Side-chain swaps in a nanobody designed against a bacterial carrier domain-containing protein

The target is a bacterial carrier domain-containing protein, or possibly one domain of it: MKTAEALHQAVASALRGIAPEADIDSIDPAASLREQLDLDSFDFLNVLITLQETVGVDIPEADYGRVDSLNALVAYLMAA

The starting nanobody, numbered sequentially and not by an antibody scheme, is: QVQLQESGGGLVQPGSSLRLSCAASGFNFDDPIFAWVRQAPGKGPEWVSSILVYPNFKWYATSVKGRFSISRDNPSKTLYLQMNSLRPEDSAVYYCARSDDDNPFRPYGYRGQGTQVTVSS

Predicted structure:
């Protein structure tokens, strides 16, 4: 069962795996993850791959531009 | 119609505390993420803090972490920002803001008129 709390934790965990020094509680959840965490395209792809595996939701490449913030990513995963 | 109304600003000395309020109407207060954003003269908007209503997650910009506290009161549909240990660099117009219900992927589609906070000796 998906909950917003569980998805926020899953996203935070995936981000810590790629950016272990990031303080996830100090980013703007509505702003770009890539800009705030200085992620390149491979880092961001790896975050999405991790989430697809841990949450069991497919994120097509066409939707990558719609999941660039913590809020948007959680909302996407909730709706899937 | 969605409306947000900020209040509680003022002129205070460094080290003082203020509590800002944001009254919300015209939408479901329980669903969205709310934020405080501030704008100083000659600068672009700066995100301050956000709160997710349901599981009560809270986020703070590094510059205010440990000094500011965001909270909410569901019965009164009011968002608060408790600001402690105020510094001159905290001087700005403070806005409460939220995402659009129909497009949660866009940041902060709604905001109020703002309340001025001035920290000066």
């Amino acid at each position: 069962m998906k909950t917003a709390e569980a998805l926020h934790q899953a996203v935070a965990s995936a981000l810590r795996g790629i950016a272990p020094e990031a303080d996830i509680d100090s980013i703007d959840p509505a702003a770009s993850l890539r800009e705030q965490l200085d992620l390149d395209s491979f880092d961001f792809l790896n975050v999405l791959i991790t989430l697809q595996e841990t949450v069991g939701v497919d994120i097509p490449e066409a939707d990558y531009g719609r999941v660039d913030s913590l809020n948007a990513l959680v909302a996407y995963l909730m709706a899937a | 119609q969605v409306q947000l109304q900020e209040s509680g600003g003022g002129l205070v000395q460094p080290g003082s505390s203020l509590r800002l309020s944001c009254a919300a109407s015209g939408f479901n207060f329980d669903d969205p993420i709310f934020a405080w954003v501030r704008q100083a003269p000659g600068k672009g908007p700066e995100w301050v803090s956000s709160i997710l209503v349901y599981p009560n997650f809270k986020w703070y910009a590094t510059s205010v972490k440990g000094r500011f506290s965001i909270s909410r009161d569901n019965p009164s549909k009011t968002l608060y920002l408790q600001m402690n240990s105020l510094r001159p660099e905290d001087s700005a117009v403070y806005y409460c803001a939220r995402s659009d219900d129909d497009n949660p992927f866009r940041p902060y589609g709604y905001r109020g008129q703002g309340t001025q906070v001035t920290v000066s000796s």

All structures and outcomes here are computed predictions, and no affinity has been measured.

The first variant swaps F to P at position 57, in the binder's CDR2, and is inferior by the score to the starting design, which remains the parent for further swaps. F57 lies against E5 and H8 on a target helix, whereas the proline variant cannot be placed reliably on the target. Losing the aromatic surface or constraining the loop backbone could each be responsible.

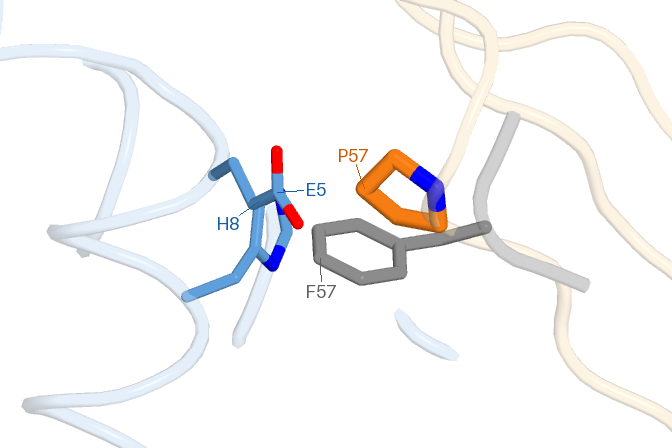
F to P at binder position 57 beside target E5 and H8, with the old side chain gray, the new one orange and target residues blue. Only one of the repeated predictions is pictured each time, with dashes for its possible hydrogen bonds; the text follows the consensus of the predictions, so the two can differ.

With W to Y at position 59 in CDR2 and F to R at position 105 in CDR3, the modelled interface improves. Y59 keeps the tryptophan's contacts with target H8, D25, P29 and L70 and adds a hydrogen bond to H8. R105 trades the phenylalanine's contacts with target R66 and A72 for a salt bridge to E35, although it approaches the like charge of target R34. Either new polar interaction could explain the gain, and both swaps pass into the new parent.

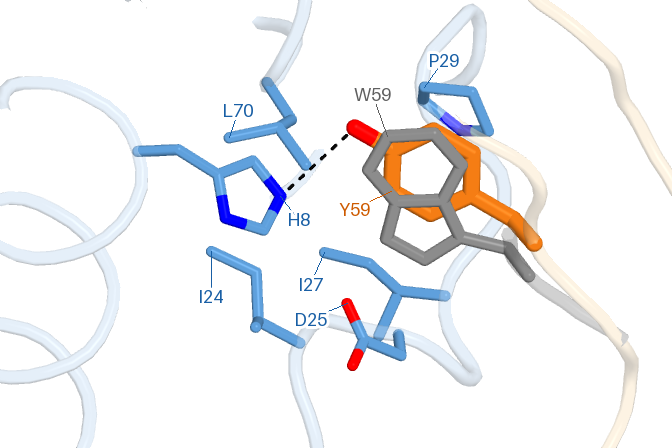
W to Y at binder position 59, among target H8, D25, P29 and L70.

Swapping P to T at position 104, in CDR3, gives a variant predicted to bind more weakly. The parent's P104 rests against target A31 and forms a backbone hydrogen bond with S32, and the threonine keeps neither. In this parent, the rigidity of proline may help hold CDR3 against the target loop.

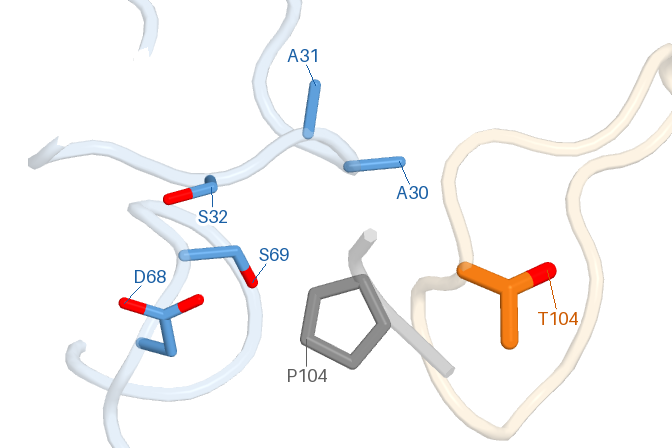
P to T at binder position 104, near target A31, S32 and D68.

The next variant pairs Y to W at position 59 with P to T at position 104, and the modelled interface deteriorates. W59 lacks the tyrosine's hydrogen bond to target H8 and its contact with L70, while T104 again disengages from target A31 and S32. Since the threonine is unfavorable alone, the cost of the tryptophan cannot be separated out.

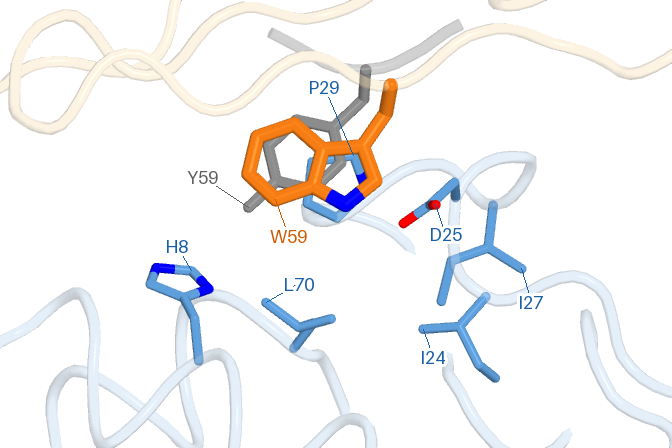
Y to W at binder position 59, with target H8, D25, P29 and L70.

A swap of P to Y at position 104 is inferior by the score. The tyrosine meets target A72 in place of A31 and S32, and binder R105 loses its salt bridge to target E35. The large ring appears to move CDR3, forfeiting more than it gains.

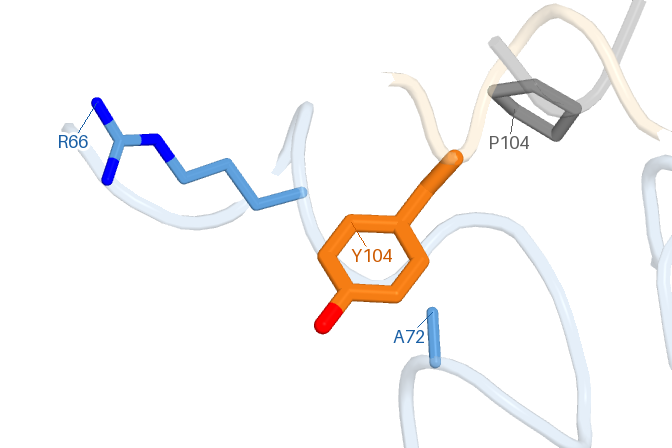
P to Y at binder position 104 near target R66 and A72, with the old binder overlaid on the new pose.

When the swap is P to L at position 104, predicted binding weakens. Leucine only grazes target S69 and A72, without the proline's backbone bond to S32, and binder I33 loses target P29 and A30. Hydrophobic character alone does not seem to replace what proline provides here.

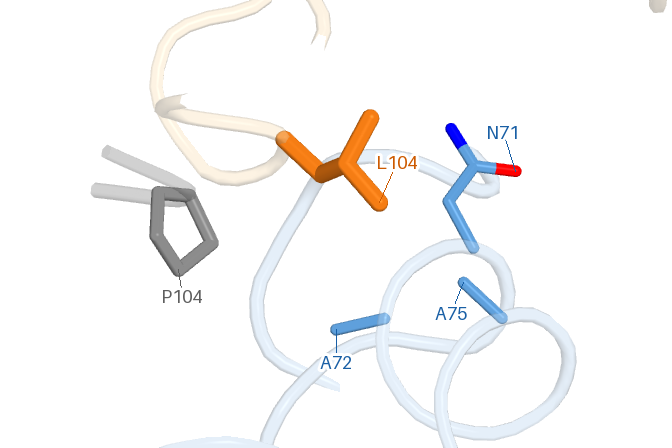
P to L at binder position 104 near target N71, A72 and A75, with the old binder overlaid on the new pose.

Combining F to L at position 57 with D to P at position 101 makes the modelled interface deteriorate. The smaller L57 still reaches target H8 but no longer E5, and in CDR3 the proline gives up the aspartate's faint contact with target N71. Reduced coverage of the helix is a plausible cost, though either swap could be responsible.

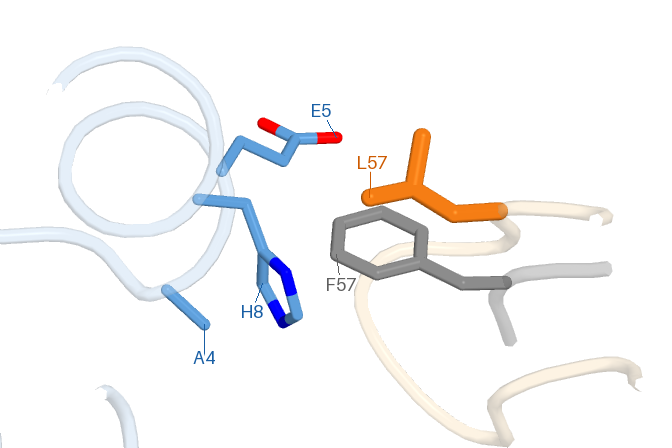
F to L at binder position 57, beside target A4, E5 and H8.

In CDR1, a variant with P to S at position 32 is predicted to bind more weakly. P32 merely brushes target N71, and serine makes no lasting contact. The neighboring binder residue I33, however, loses target P29 and A30, which suggests that position 32 acts indirectly through the placement of its neighbor.

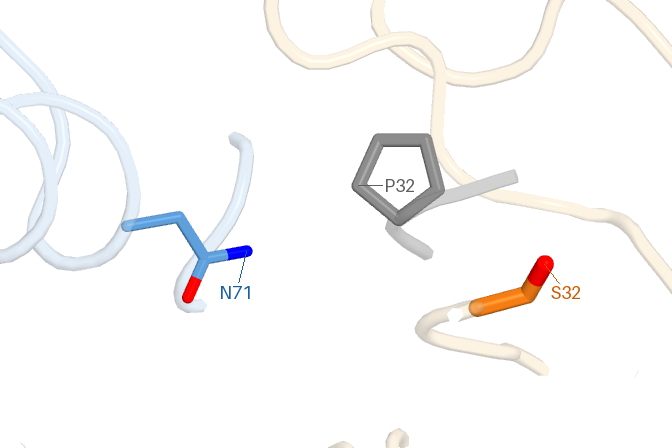
P to S at binder position 32, near target N71.

The modelled interface deteriorates on swapping Y to K at position 108, in CDR3. The tyrosine hydrogen-bonds to target D28 and lies against D28 and A30. Lysine could in principle pair with the aspartate, yet it settles on no target residue, so a complementary charge seems a poor substitute for the ring and its hydroxyl.

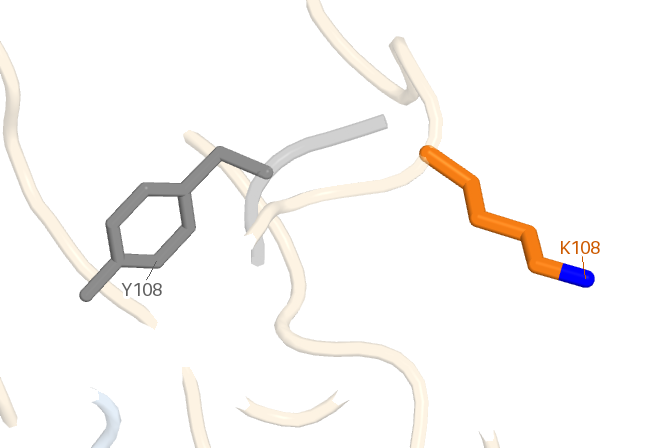
Y to K at binder position 108, with the old binder overlaid on the new pose and no target residue near enough to draw.

A variant carrying I to R at position 33 and Y to N at position 108 is inferior by the score. R33 retains target N71 but loses P29 and A30, small nonpolar residues that probably suit an aliphatic partner. N108 loses the tyrosine's hold on target D28 and A30, and the CDR3 bonds to target S32 and E35 also disappear. The loss cannot be assigned to either swap alone.

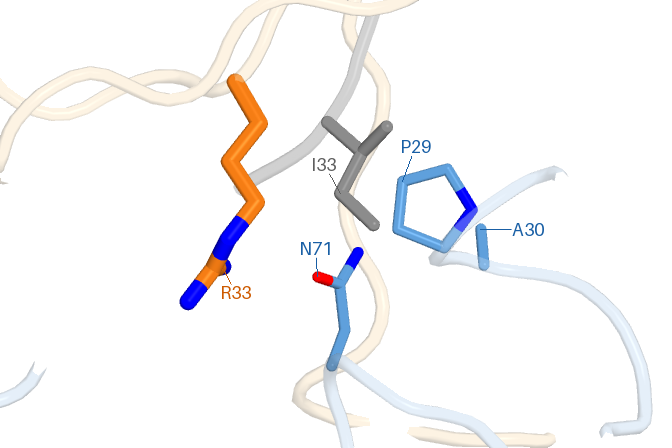
I to R at binder position 33, facing target P29, A30 and N71.

Together, Y to F at position 59 and R to P at position 105 weaken predicted binding. Lacking the hydroxyl, F59 keeps target D25, P29 and L70 but parts from H8. P105 cannot form the salt bridge to target E35, and the adjacent binder P104 loses its backbone bond to target S32. Both swaps remove polar interactions, so both may contribute.

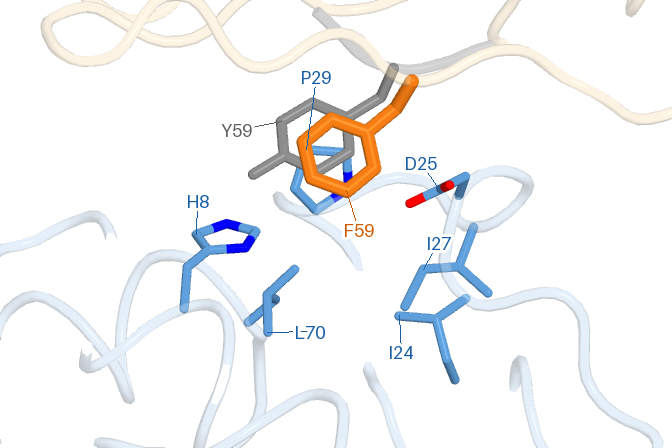
Y to F at binder position 59, among target H8, D25, P29 and L70.

The single swap of Y to I at position 59 is far inferior by the score. Where tyrosine spans target H8, D25, P29 and L70, the isoleucine variant yields no dependable binding arrangement. A short, branched side chain presumably cannot cover this site as a ring does, and it offers H8 no hydrogen bond.

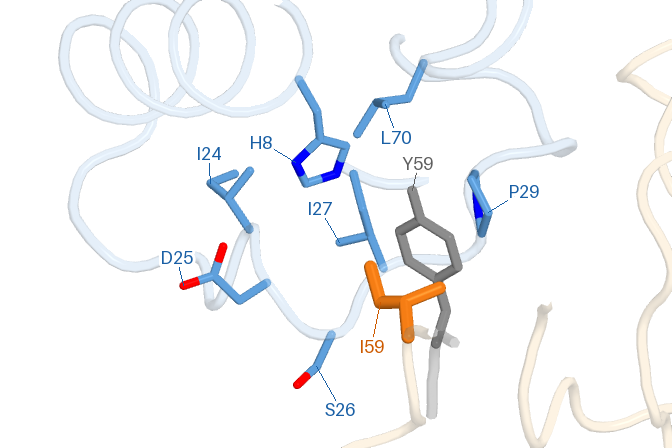
Y to I at binder position 59, with target H8, D25, P29 and L70.

Made alone, D to P at position 101 causes the modelled interface to deteriorate. Only a marginal contact with target N71 is lost, so the contacts do not explain the result. It does show that the earlier variant containing this proline need not owe its outcome to binder L57.

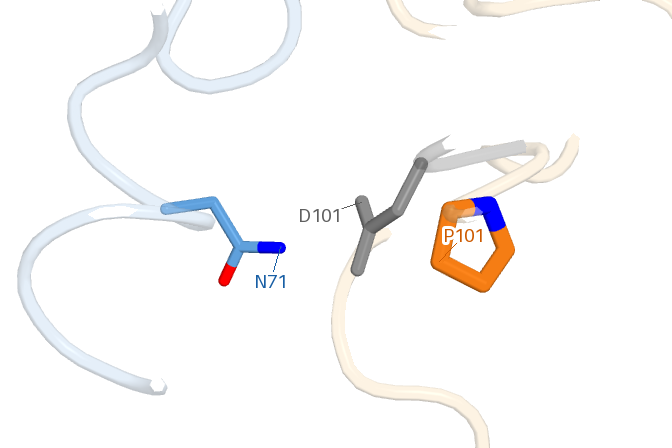
D to P at binder position 101, near target N71.

With Y to A at position 108, the nanobody is predicted to bind more weakly. Alanine loses the hydrogen bond to target D28 and the contacts with D28 and A30, and binder P104 no longer bonds to target S32. Taken with the lysine variant, this suggests that the tyrosine helps anchor CDR3.

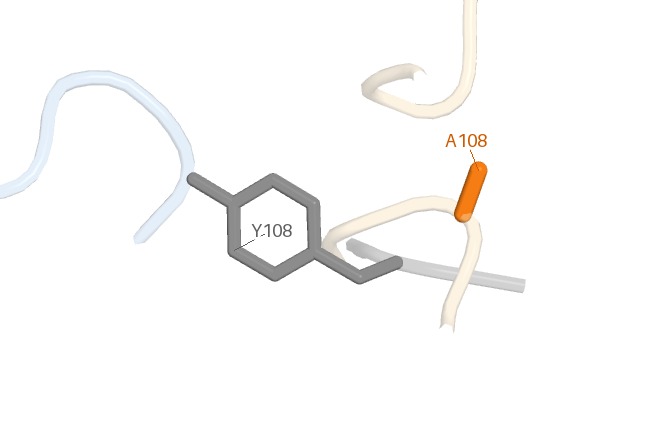
Y to A at binder position 108, with the old binder overlaid on the new pose and no target residue near enough to draw.

Swapping P to Y at position 55, in CDR2, is superior by the score, and this variant becomes the parent. Both residues touch target A4, while binder I33 loses target P29 and binder K65 loses its hydrogen bond to target S26. The contacts therefore leave the gain unexplained, although the ring may cover the helix more fully or the loop may relax without proline.

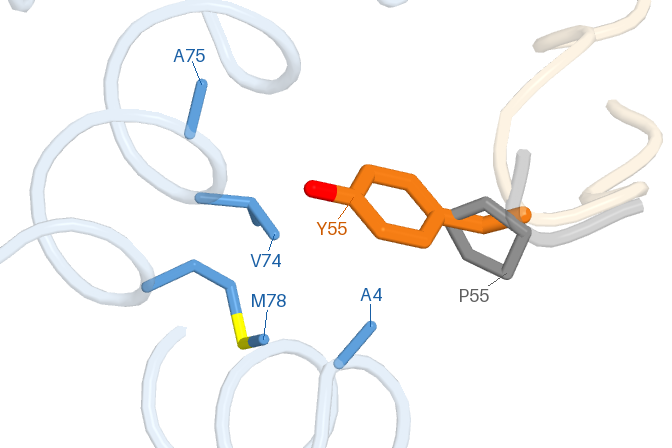
P to Y at binder position 55, with target A4, V74, A75 and M78.

The next variant combines S to T at position 50, L to F at position 52 and Y to F at position 59, and the modelled interface deteriorates sharply. All three CDR2 residues keep their target neighbors, including the shared P29, but the hydrogen bond to H8 is gone. Binder I33 and P107 also lose target A30 and A31, respectively. The missing hydroxyl, added bulk around P29, or both may be the cause.

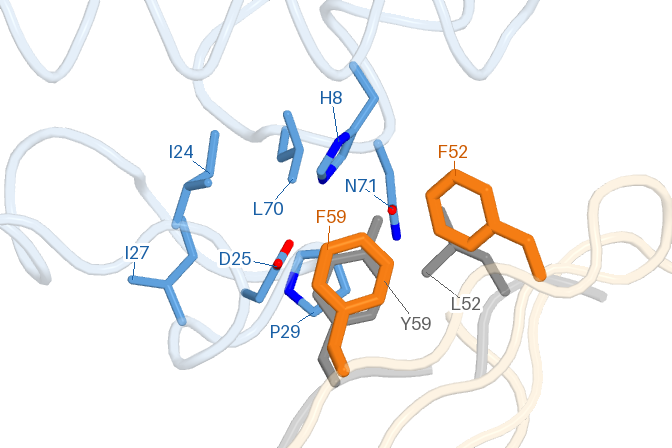
Y to F at binder position 59 and L to F at position 52, among target H8, P29, L70 and N71.

A variant with P to G at position 32, I to L at position 33 and P to T at position 104 is predicted to bind more tightly and becomes the parent. G32, like the proline it replaces, stays off the target, while L33 adds target P29 to the isoleucine's contacts with A30 and N71. T104 preserves the contacts with target A31 and S32, including the backbone bond, and adds a hydrogen bond to target D68. The same threonine is unfavorable in the previous parent, so its value seems to depend on its surroundings, perhaps the altered CDR1 or Y55. No single swap can be credited.

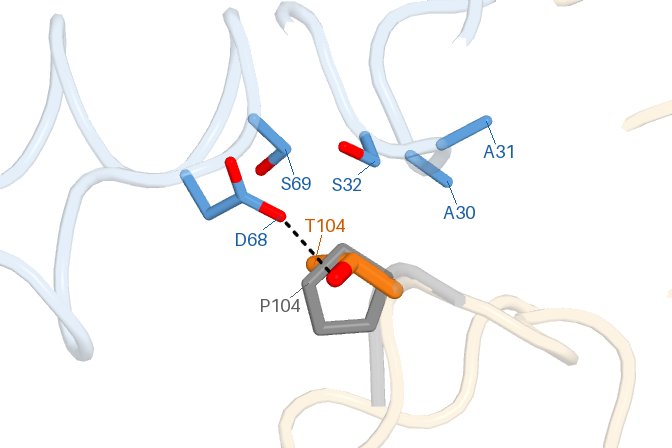
P to T at binder position 104, beside target A31, S32 and D68.

Introducing S to G at position 50 with R to Y at position 105 is inferior by the score. Glycine loses the serine's contact with target P29. R105 has only a glancing contact with target E35 in this parent, and the tyrosine moves onto target A30 and A31 while binder T104 loses A31 and S32. The ring may be displacing its neighbor from the target loop.

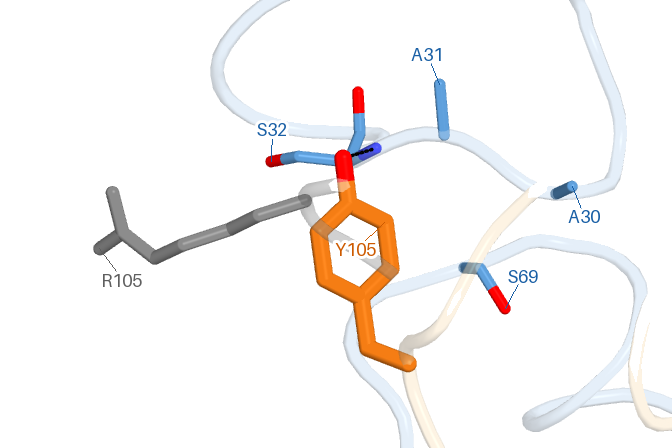
R to Y at binder position 105 near target A30, A31 and S32, with the old binder overlaid on the new pose.

With S to F at position 50 and T to K at position 104, predicted binding is far weaker. The variant has no reliable placement, so its contacts cannot be read. Phenylalanine may be too large for the space where serine meets target P29, and lysine may fail to reproduce the threonine's fit against target A31, S32 and D68.

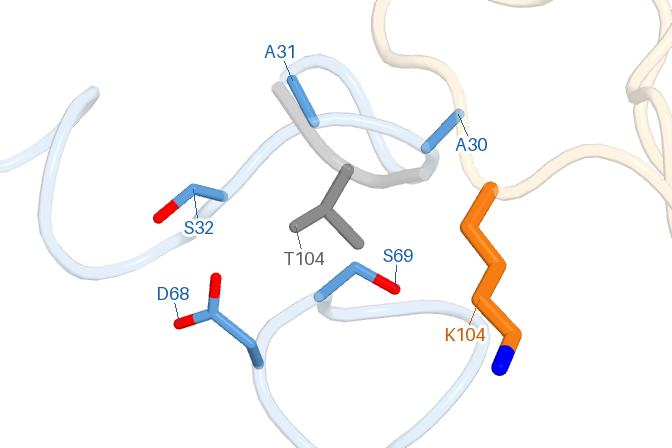
T to K at binder position 104 near target A31, S32 and D68, with the variant overlaid on the parent's pose.

The best design overall carries G32, L33, Y55, Y59, T104 and R105. It is far superior by the score to the starting nanobody, and its interface is predicted with confidence.

Its sequence is: QVQLQESGGGLVQPGSSLRLSCAASGFNFDDGLFAWVRQAPGKGPEWVSSILVYYNFKYYATSVKGRFSISRDNPSKTLYLQMNSLRPEDSAVYYCARSDDDNTRRPYGYRGQGTQVTVSS

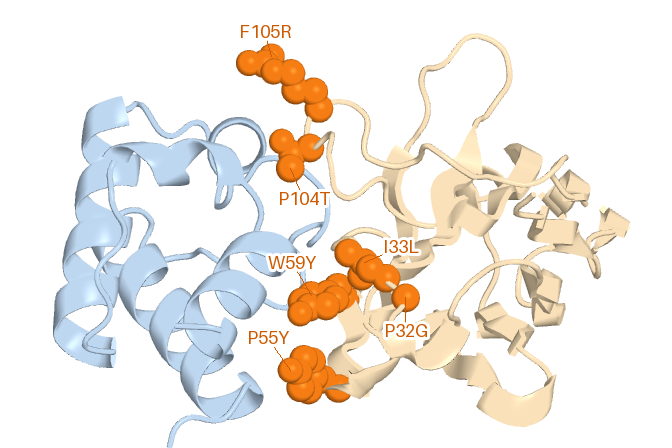
The final complex, with the target pale blue, the binder pale orange and side chains that differ from the start as orange spheres.

The predictions favor a binder that covers the target loop from D23 to S32 and the adjacent helix bearing A4, E5 and H8. On the helix side they favor aromatic residues in CDR2: Y55 against target A4, F57 across A4, E5 and H8, and Y59, which lies among D25, P29 and L70 and hydrogen-bonds to H8. Around target P29 and A30, the preferred design has a small serine at binder position 50 and an aliphatic side chain at 33. The framework also contributes, although no swap tests it: W47 lies along target S26 to P29, Y60 makes backbone hydrogen bonds to D25 and S26, and K65 pairs with D23.

In CDR3, the predictions favor tyrosine at position 108, bonded to target D28, and a residue at 104 that preserves the backbone bond to target S32. Proline serves in the earlier parents, whereas threonine, which also reaches target D68, does so only in the design with G32, L33 and Y55. R105 is retained, but its salt bridge is not a firm part of the final interface. The predictions disfavor removing the aromatic rings at binder positions 57, 59 and 108, placing large side chains at 104, and introducing proline at 101. Added bulk at 50 and 52 and a charge at 33 also appear unfavorable, though that evidence comes only from combined swaps.